Client: The target is a DNA metabolism protein from Peptoniphilaceae, and the site is a largely helical patch of its surface.

Target sequence: MIYYYDGSIDGLFTVIFEKYKEIGKCEIKTKTDQMNFLESEIIKTNLVKSERVITSVRDNVGKDFFENVFKVFKSKHPKKEEIIAITIKSSLIYGNAYLTSAKKSAVTFNRIVHNFNHETHAYKGFTRFREIQDEYLLAEITPENDILIHLTLHFLRRMPAEKFIIYDKNRQKASVCEFGSYEELEILEMDAVESQKEVIFKDAWRGFYDAIGIDERKNKKLMQANMPKKYWKYLPEKN

Starting nanobody: QVQLVESGGGLVQPGRSLRLSCAASGYTSIGPPVAWYRQAPGKQRELVASIIASGNANYADSVKGRFTISRDNGKNTVYLQMNSLKPEDTAVYYCNVEFQDYWGQGTQVTVSS

Consultant: All structures and binding effects here are computed predictions, with no experimental measurements behind them.

Client: What does p.Ser50Ala/p.Ile52Thr/p.Phe99Ile do to the binder?

Consultant: It is predicted to be very harmful. Originally, Ser50 hydrogen-bonds to target Asn60, Ile52 rests against target Asn60 and Leu92, and Phe99 nestles among target Phe17, Tyr20, Val53, Ser56 and Leu92. The variant has no reliable placement, perhaps because it sheds both a hydroxyl at 50 and hydrophobic bulk.

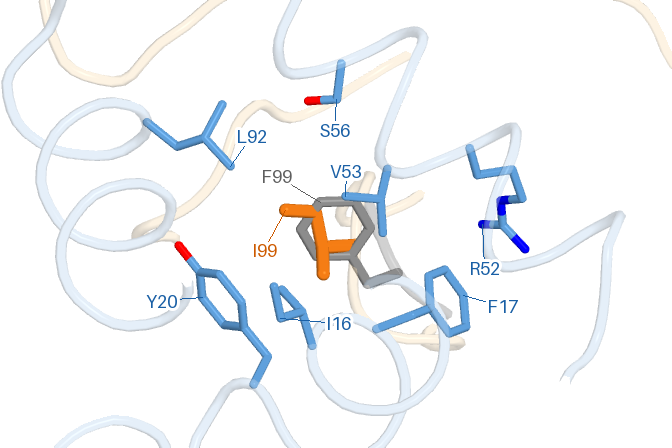
The p.Phe99Ile swap, old side chain gray and new orange, with target residues including Phe17, Tyr20 and Leu92 in blue. Throughout, dashed lines are the polar contacts of just the one model drawn; the text follows the consensus of the predictions, so the two can differ.

Client: And p.Pro32Ile/p.Ser54Lys?

Consultant: This variant is predicted to bind more weakly. The new residues still touch target Tyr20 and Tyr94, respectively, but target Ile93 loses its backbone hydrogen bond with binder position 54 and its packing with binder Ala53. The CDR2 loop may have shifted.

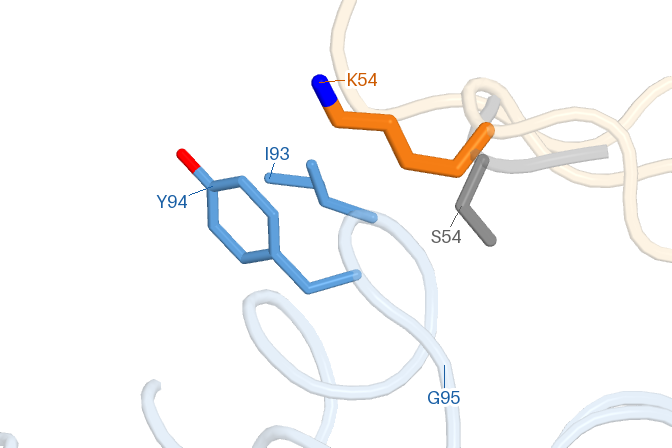
The p.Ser54Lys swap beside target Ile93, Tyr94 and Gly95.

Client: What about p.Ser54Trp/p.Phe99Val/p.Asp101Tyr?

Consultant: It is predicted to impair binding severely, leaving no dependable pose. Valine probably cannot fill Phe99's space, while large rings replace the small Ser54 and an Asp101 that only grazes the target.

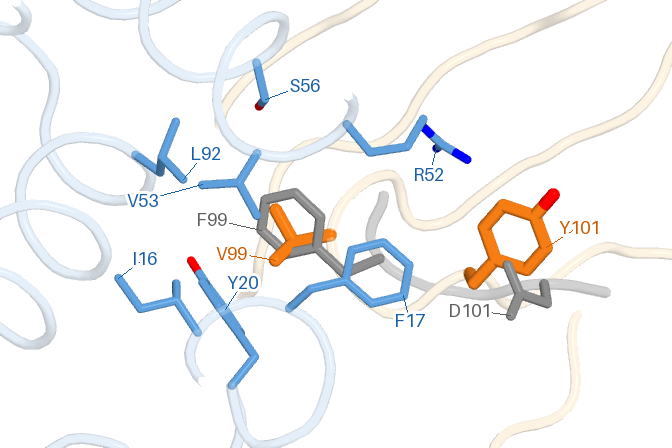
The p.Phe99Val/p.Asp101Tyr swaps near target Phe17, Tyr20 and Arg52.

Client: How does p.Pro32Leu/p.Ser50Thr/p.Ser54Val fare?

Consultant: Weaker binding is predicted. Leu32 keeps the contact with target Tyr20, and Thr50 the hydrogen bond to target Asn60. Val54 touches target Tyr94 but loses the backbone bond to Ile93, again suggesting that this bond matters.

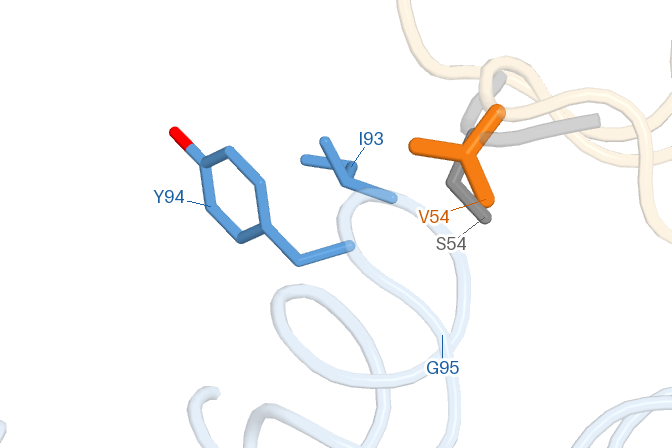
The p.Ser54Val swap beside target Ile93 and Tyr94.

Client: And p.Pro33Ser/p.Ser50Met/p.Ile52Met?

Consultant: That is predicted to be highly damaging, and its placement is uncertain. Binder Pro33 and Ile52 both normally lean on target Leu92, so that packing may suffer, and Met50 lacks the hydroxyl that bonds to target Asn60.

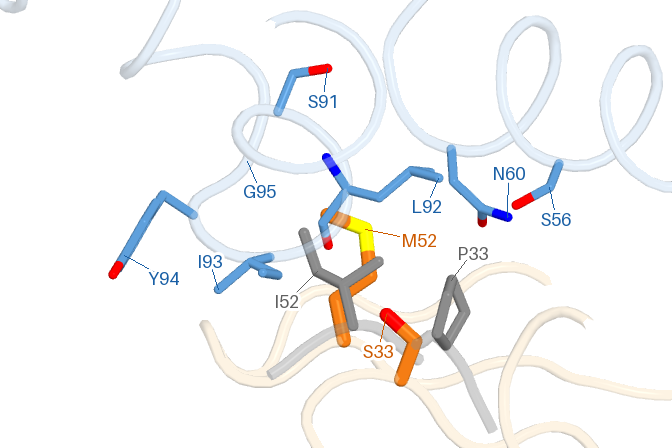
The p.Pro33Ser/p.Ile52Met swaps near target Asn60 and Leu92.

Client: What happens with p.Gly31Leu/p.Ile52Phe?

Consultant: It is predicted to bind far more weakly. Gly31 just brushes target Leu92 and Ile93, and Ile52 already meets that leucine. Added bulk could crowd this patch, though there is no trustworthy pose to show it.

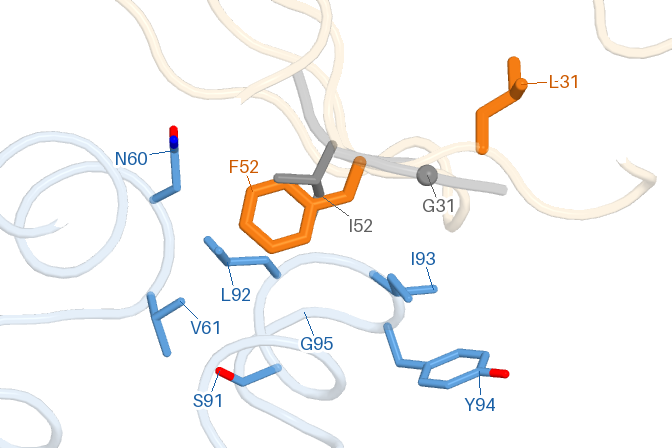
The p.Gly31Leu/p.Ile52Phe swaps near target Leu92 and Ile93.

Client: And p.Ile30Ser/p.Gln100Arg?

Consultant: The pair is predicted to be harmful. Ser30 grazes target Ile93, where Ile30 has no lasting contact, and Arg100 retains the backbone hydrogen bond to target Arg52. The arginines might repel, but the contacts do not explain the decline.

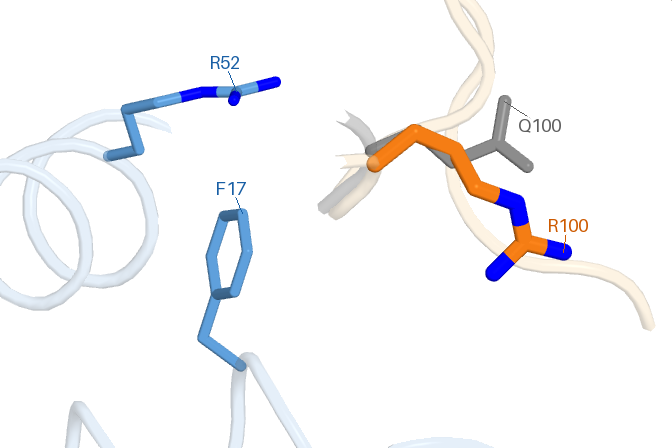
The p.Gln100Arg swap beside target Phe17 and Arg52.

Client: What about p.Pro32Asn/p.Ala53Pro?

Consultant: This is predicted to improve binding, and it replaces the starting design as the incumbent, the best so far. Asn32 still meets target Tyr20, Pro53 still meets target Ile93, and binder Trp103 gains packing against target Arg52. Proline may steady CDR2, but neither swap can be credited alone.

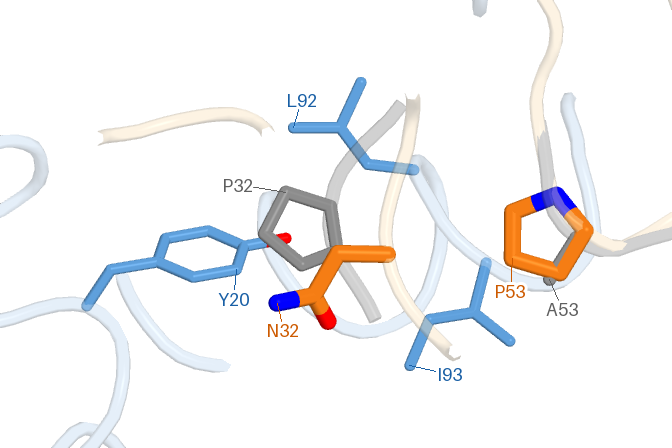
The p.Pro32Asn/p.Ala53Pro swaps near target Tyr20, Leu92 and Ile93.

Client: On that background, what does p.Pro33Trp/p.Ile52Glu do?

Consultant: It is predicted to be very damaging, with no convincing pose. A bulky ring and a negative charge replace the residues covering target Leu92, plausibly a poor match for that nonpolar side chain.

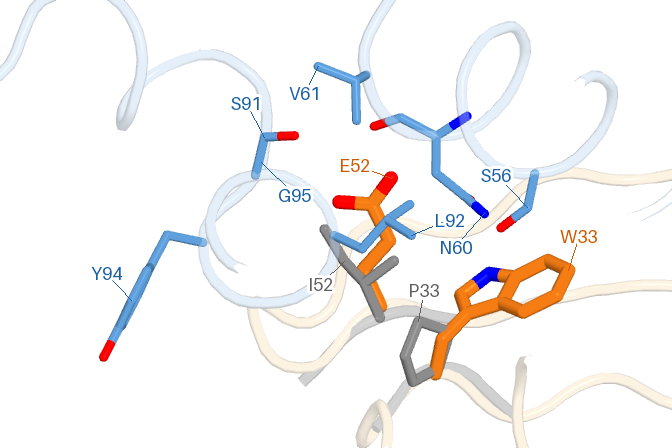
The p.Pro33Trp/p.Ile52Glu variant laid onto the earlier pose, near target Asn60 and Leu92.

Client: And p.Ile52Val/p.Asn58Ser?

Consultant: These swaps are predicted to impair binding. Val52 keeps isoleucine's partners with a smaller side chain. Ser58 still touches target Asp59 and bonds to Asn60, but lacks the incumbent's hydrogen bond to the Asp59 backbone. A new bond from binder Tyr37 to target Arg52 apparently does not compensate.

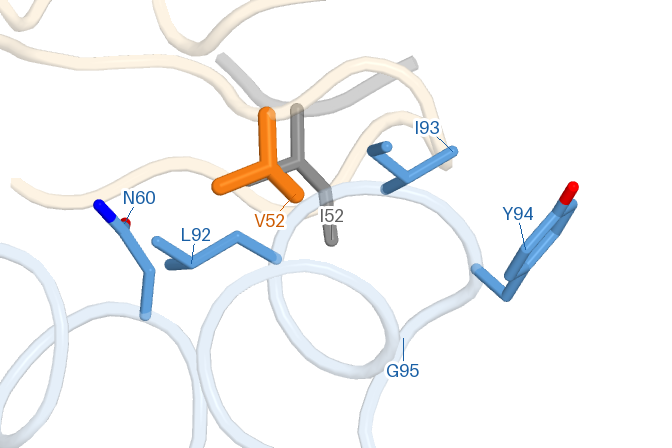
The p.Ile52Val swap beside target Asn60 and Leu92.

Client: How about p.Asn56Ser/p.Phe99Tyr/p.Asp101Trp?

Consultant: Much weaker binding is predicted, without a reliable placement. Asn56 has no steady partner, but the incumbent's Asp101 forms a salt bridge with target Lys49, which tryptophan cannot. Tyr99 may also push a hydroxyl into mostly nonpolar surroundings.

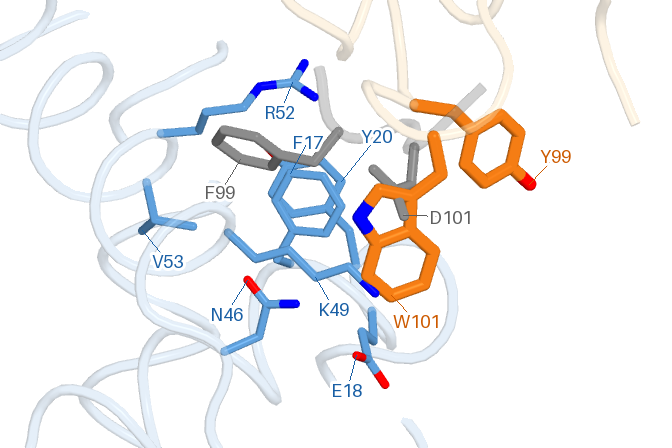
The p.Phe99Tyr/p.Asp101Trp swaps laid onto the earlier pose, near target Phe17, Tyr20 and Lys49.

Client: And p.Asn32Gly/p.Glu98Ile/p.Asp101Asn?

Consultant: This combination is predicted to be severely harmful, and its pose is unresolved. It removes the charges through which Glu98 and Asp101 pair with target Arg52 and Lys49. Glycine also leaves no side chain facing target Tyr20 and may loosen CDR1.

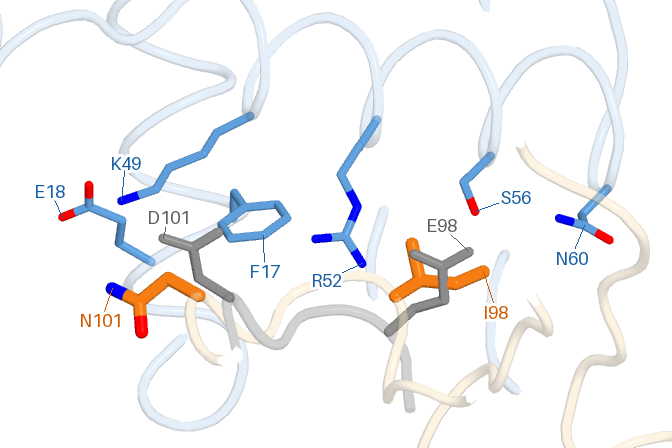
The p.Glu98Ile/p.Asp101Asn swaps near target Lys49 and Arg52.

Client: What does p.Ile30Ser/p.Asn56Ser/p.Asn96His do?

Consultant: It is predicted to bind more tightly and becomes the incumbent, carrying all three swaps forward. Positions 30 and 56 make no lasting target contact before or after. His96 preserves asparagine's hydrogen bond to target Arg52, while binder Trp103 loses its packing there. These contacts leave the gain unexplained.

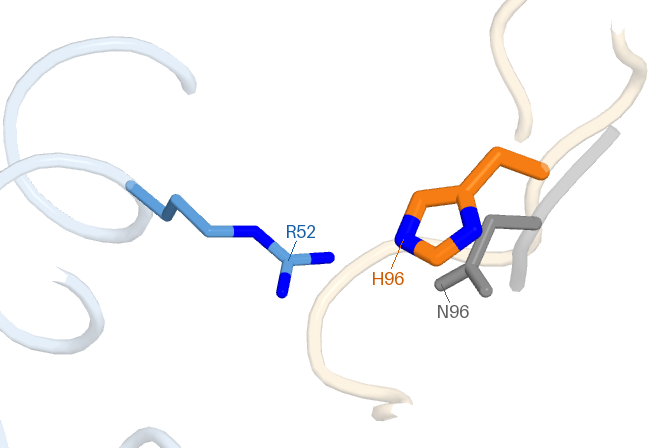
The p.Asn96His swap beside target Arg52.

Client: And p.Pro33Tyr/p.Ile52Gly/p.His96Asn?

Consultant: It is predicted to impair binding greatly, with no credible pose. Asn96 bonds to target Arg52 in earlier designs, so the likelier trouble is around target Leu92, where one partner grows and another loses its side chain.

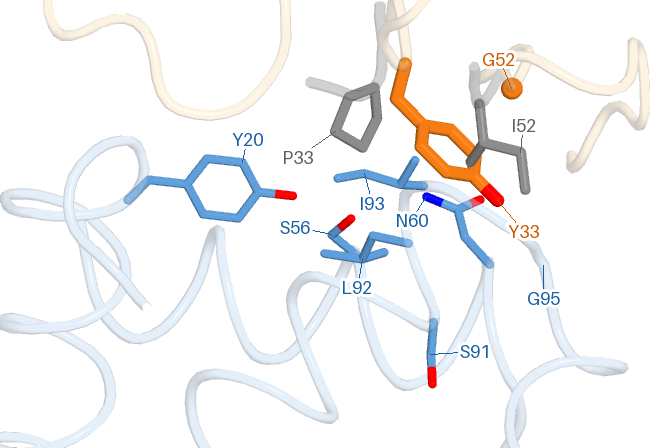
The p.Pro33Tyr/p.Ile52Gly swaps near target Asn60 and Leu92.

Client: What about p.Pro53Thr/p.Gln100Pro?

Consultant: The variant is predicted to bind much more weakly, and it sits differently. Position 53 leaves target Ile93 and merely skims Arg52. Position 100 trades its backbone bond to target Arg52 for contact with Tyr20. Removing one proline and adding another may reshape both loops.

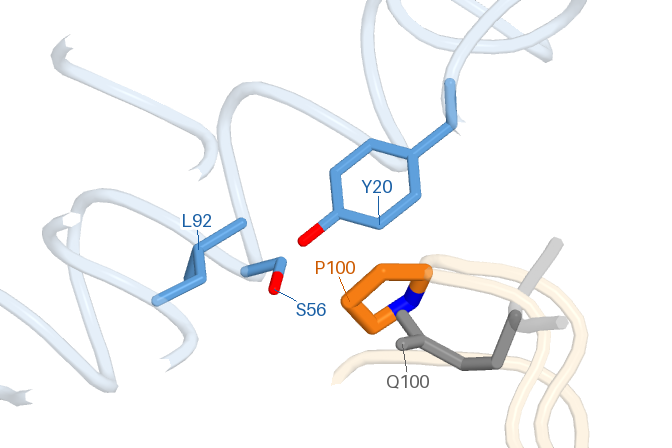
The p.Gln100Pro swap near target Tyr20, Ser56 and Leu92, with the old binder laid onto the new pose.

Client: And p.Ile52Ser/p.Ser54Val/p.Asp101Ile?

Consultant: This is predicted to be highly damaging and cannot be placed reliably. Asp101 touches the target only lightly in this incumbent, so suspicion falls on CDR2: Ser52 offers target Leu92 little nonpolar surface, and Val54 may disturb the backbone bond to target Ile93.

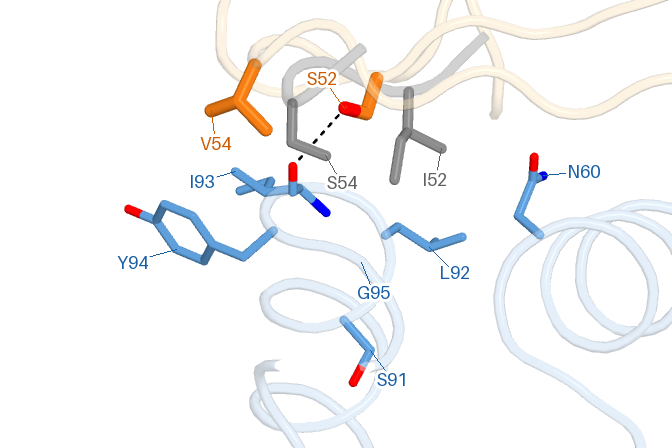
The p.Ile52Ser/p.Ser54Val swaps near target Leu92, Ile93 and Tyr94.

Client: How does p.Ser29Ile/p.Asp101Leu fare?

Consultant: It is predicted to be tolerated, about level with the incumbent, which stays. Position 29 still has no steady partner, while Leu101 settles against target Phe17. Binder Glu98 gains a salt bridge to target Arg52, plus packing and a hydrogen bond with target Ser56, but binder Gln100 loses its backbone bond to that arginine. The changes may cancel.

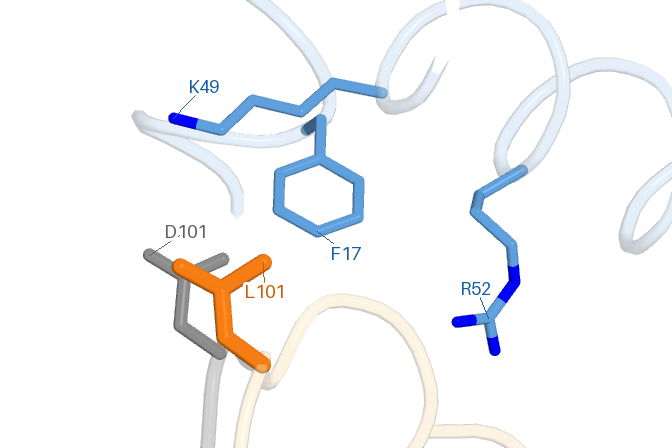
The p.Asp101Leu swap near target Phe17, Lys49 and Arg52.

Client: Which design is best overall?

Consultant: The one carrying p.Ile30Ser/p.Pro32Asn/p.Ala53Pro/p.Asn56Ser/p.Asn96His. It is predicted to bind more tightly than the start, with moderate confidence in its interface.

Its sequence: QVQLVESGGGLVQPGRSLRLSCAASGYTSSGNPVAWYRQAPGKQRELVASIIPSGSANYADSVKGRFTISRDNGKNTVYLQMNSLKPEDTAVYYCHVEFQDYWGQGTQVTVSS

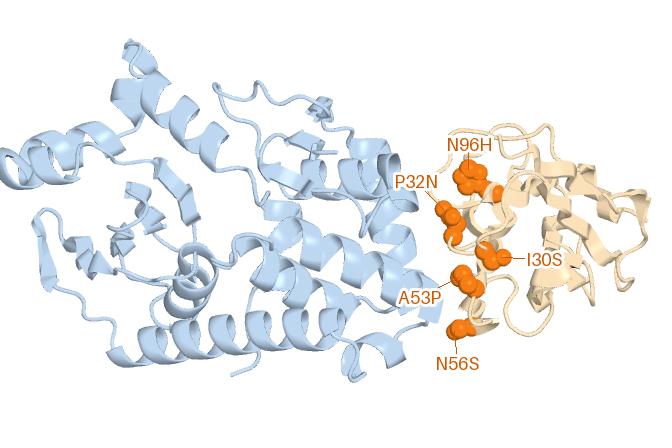
The final complex, target pale blue and binder pale orange, with side chains that differ from the start as orange spheres.

Client: What does this target want from a binder?

Consultant: The predictions favor phenylalanine at binder position 99, among target Phe17, Tyr20, Val53 and Leu92, with the nonpolar binder residues Pro33 and Ile52 also covering Leu92. In CDR2, they favor a hydroxyl at 50 for target Asn60, asparagine at 58 against target Asp59, and a small serine at 54 that pairs backbones with target Ile93. Binder His96 and the Gln100 backbone hydrogen-bond to target Arg52, while binder Asn32 and Pro53, favored as a pair, meet target Tyr20 and Ile93.

They disfavor variants that replace binder Phe99, Pro33 or Ile52, enlarge Ser54, put arginine or proline at 100, or remove the acids at both 98 and 101. Every variant combines swaps, so each single-position preference remains an inference.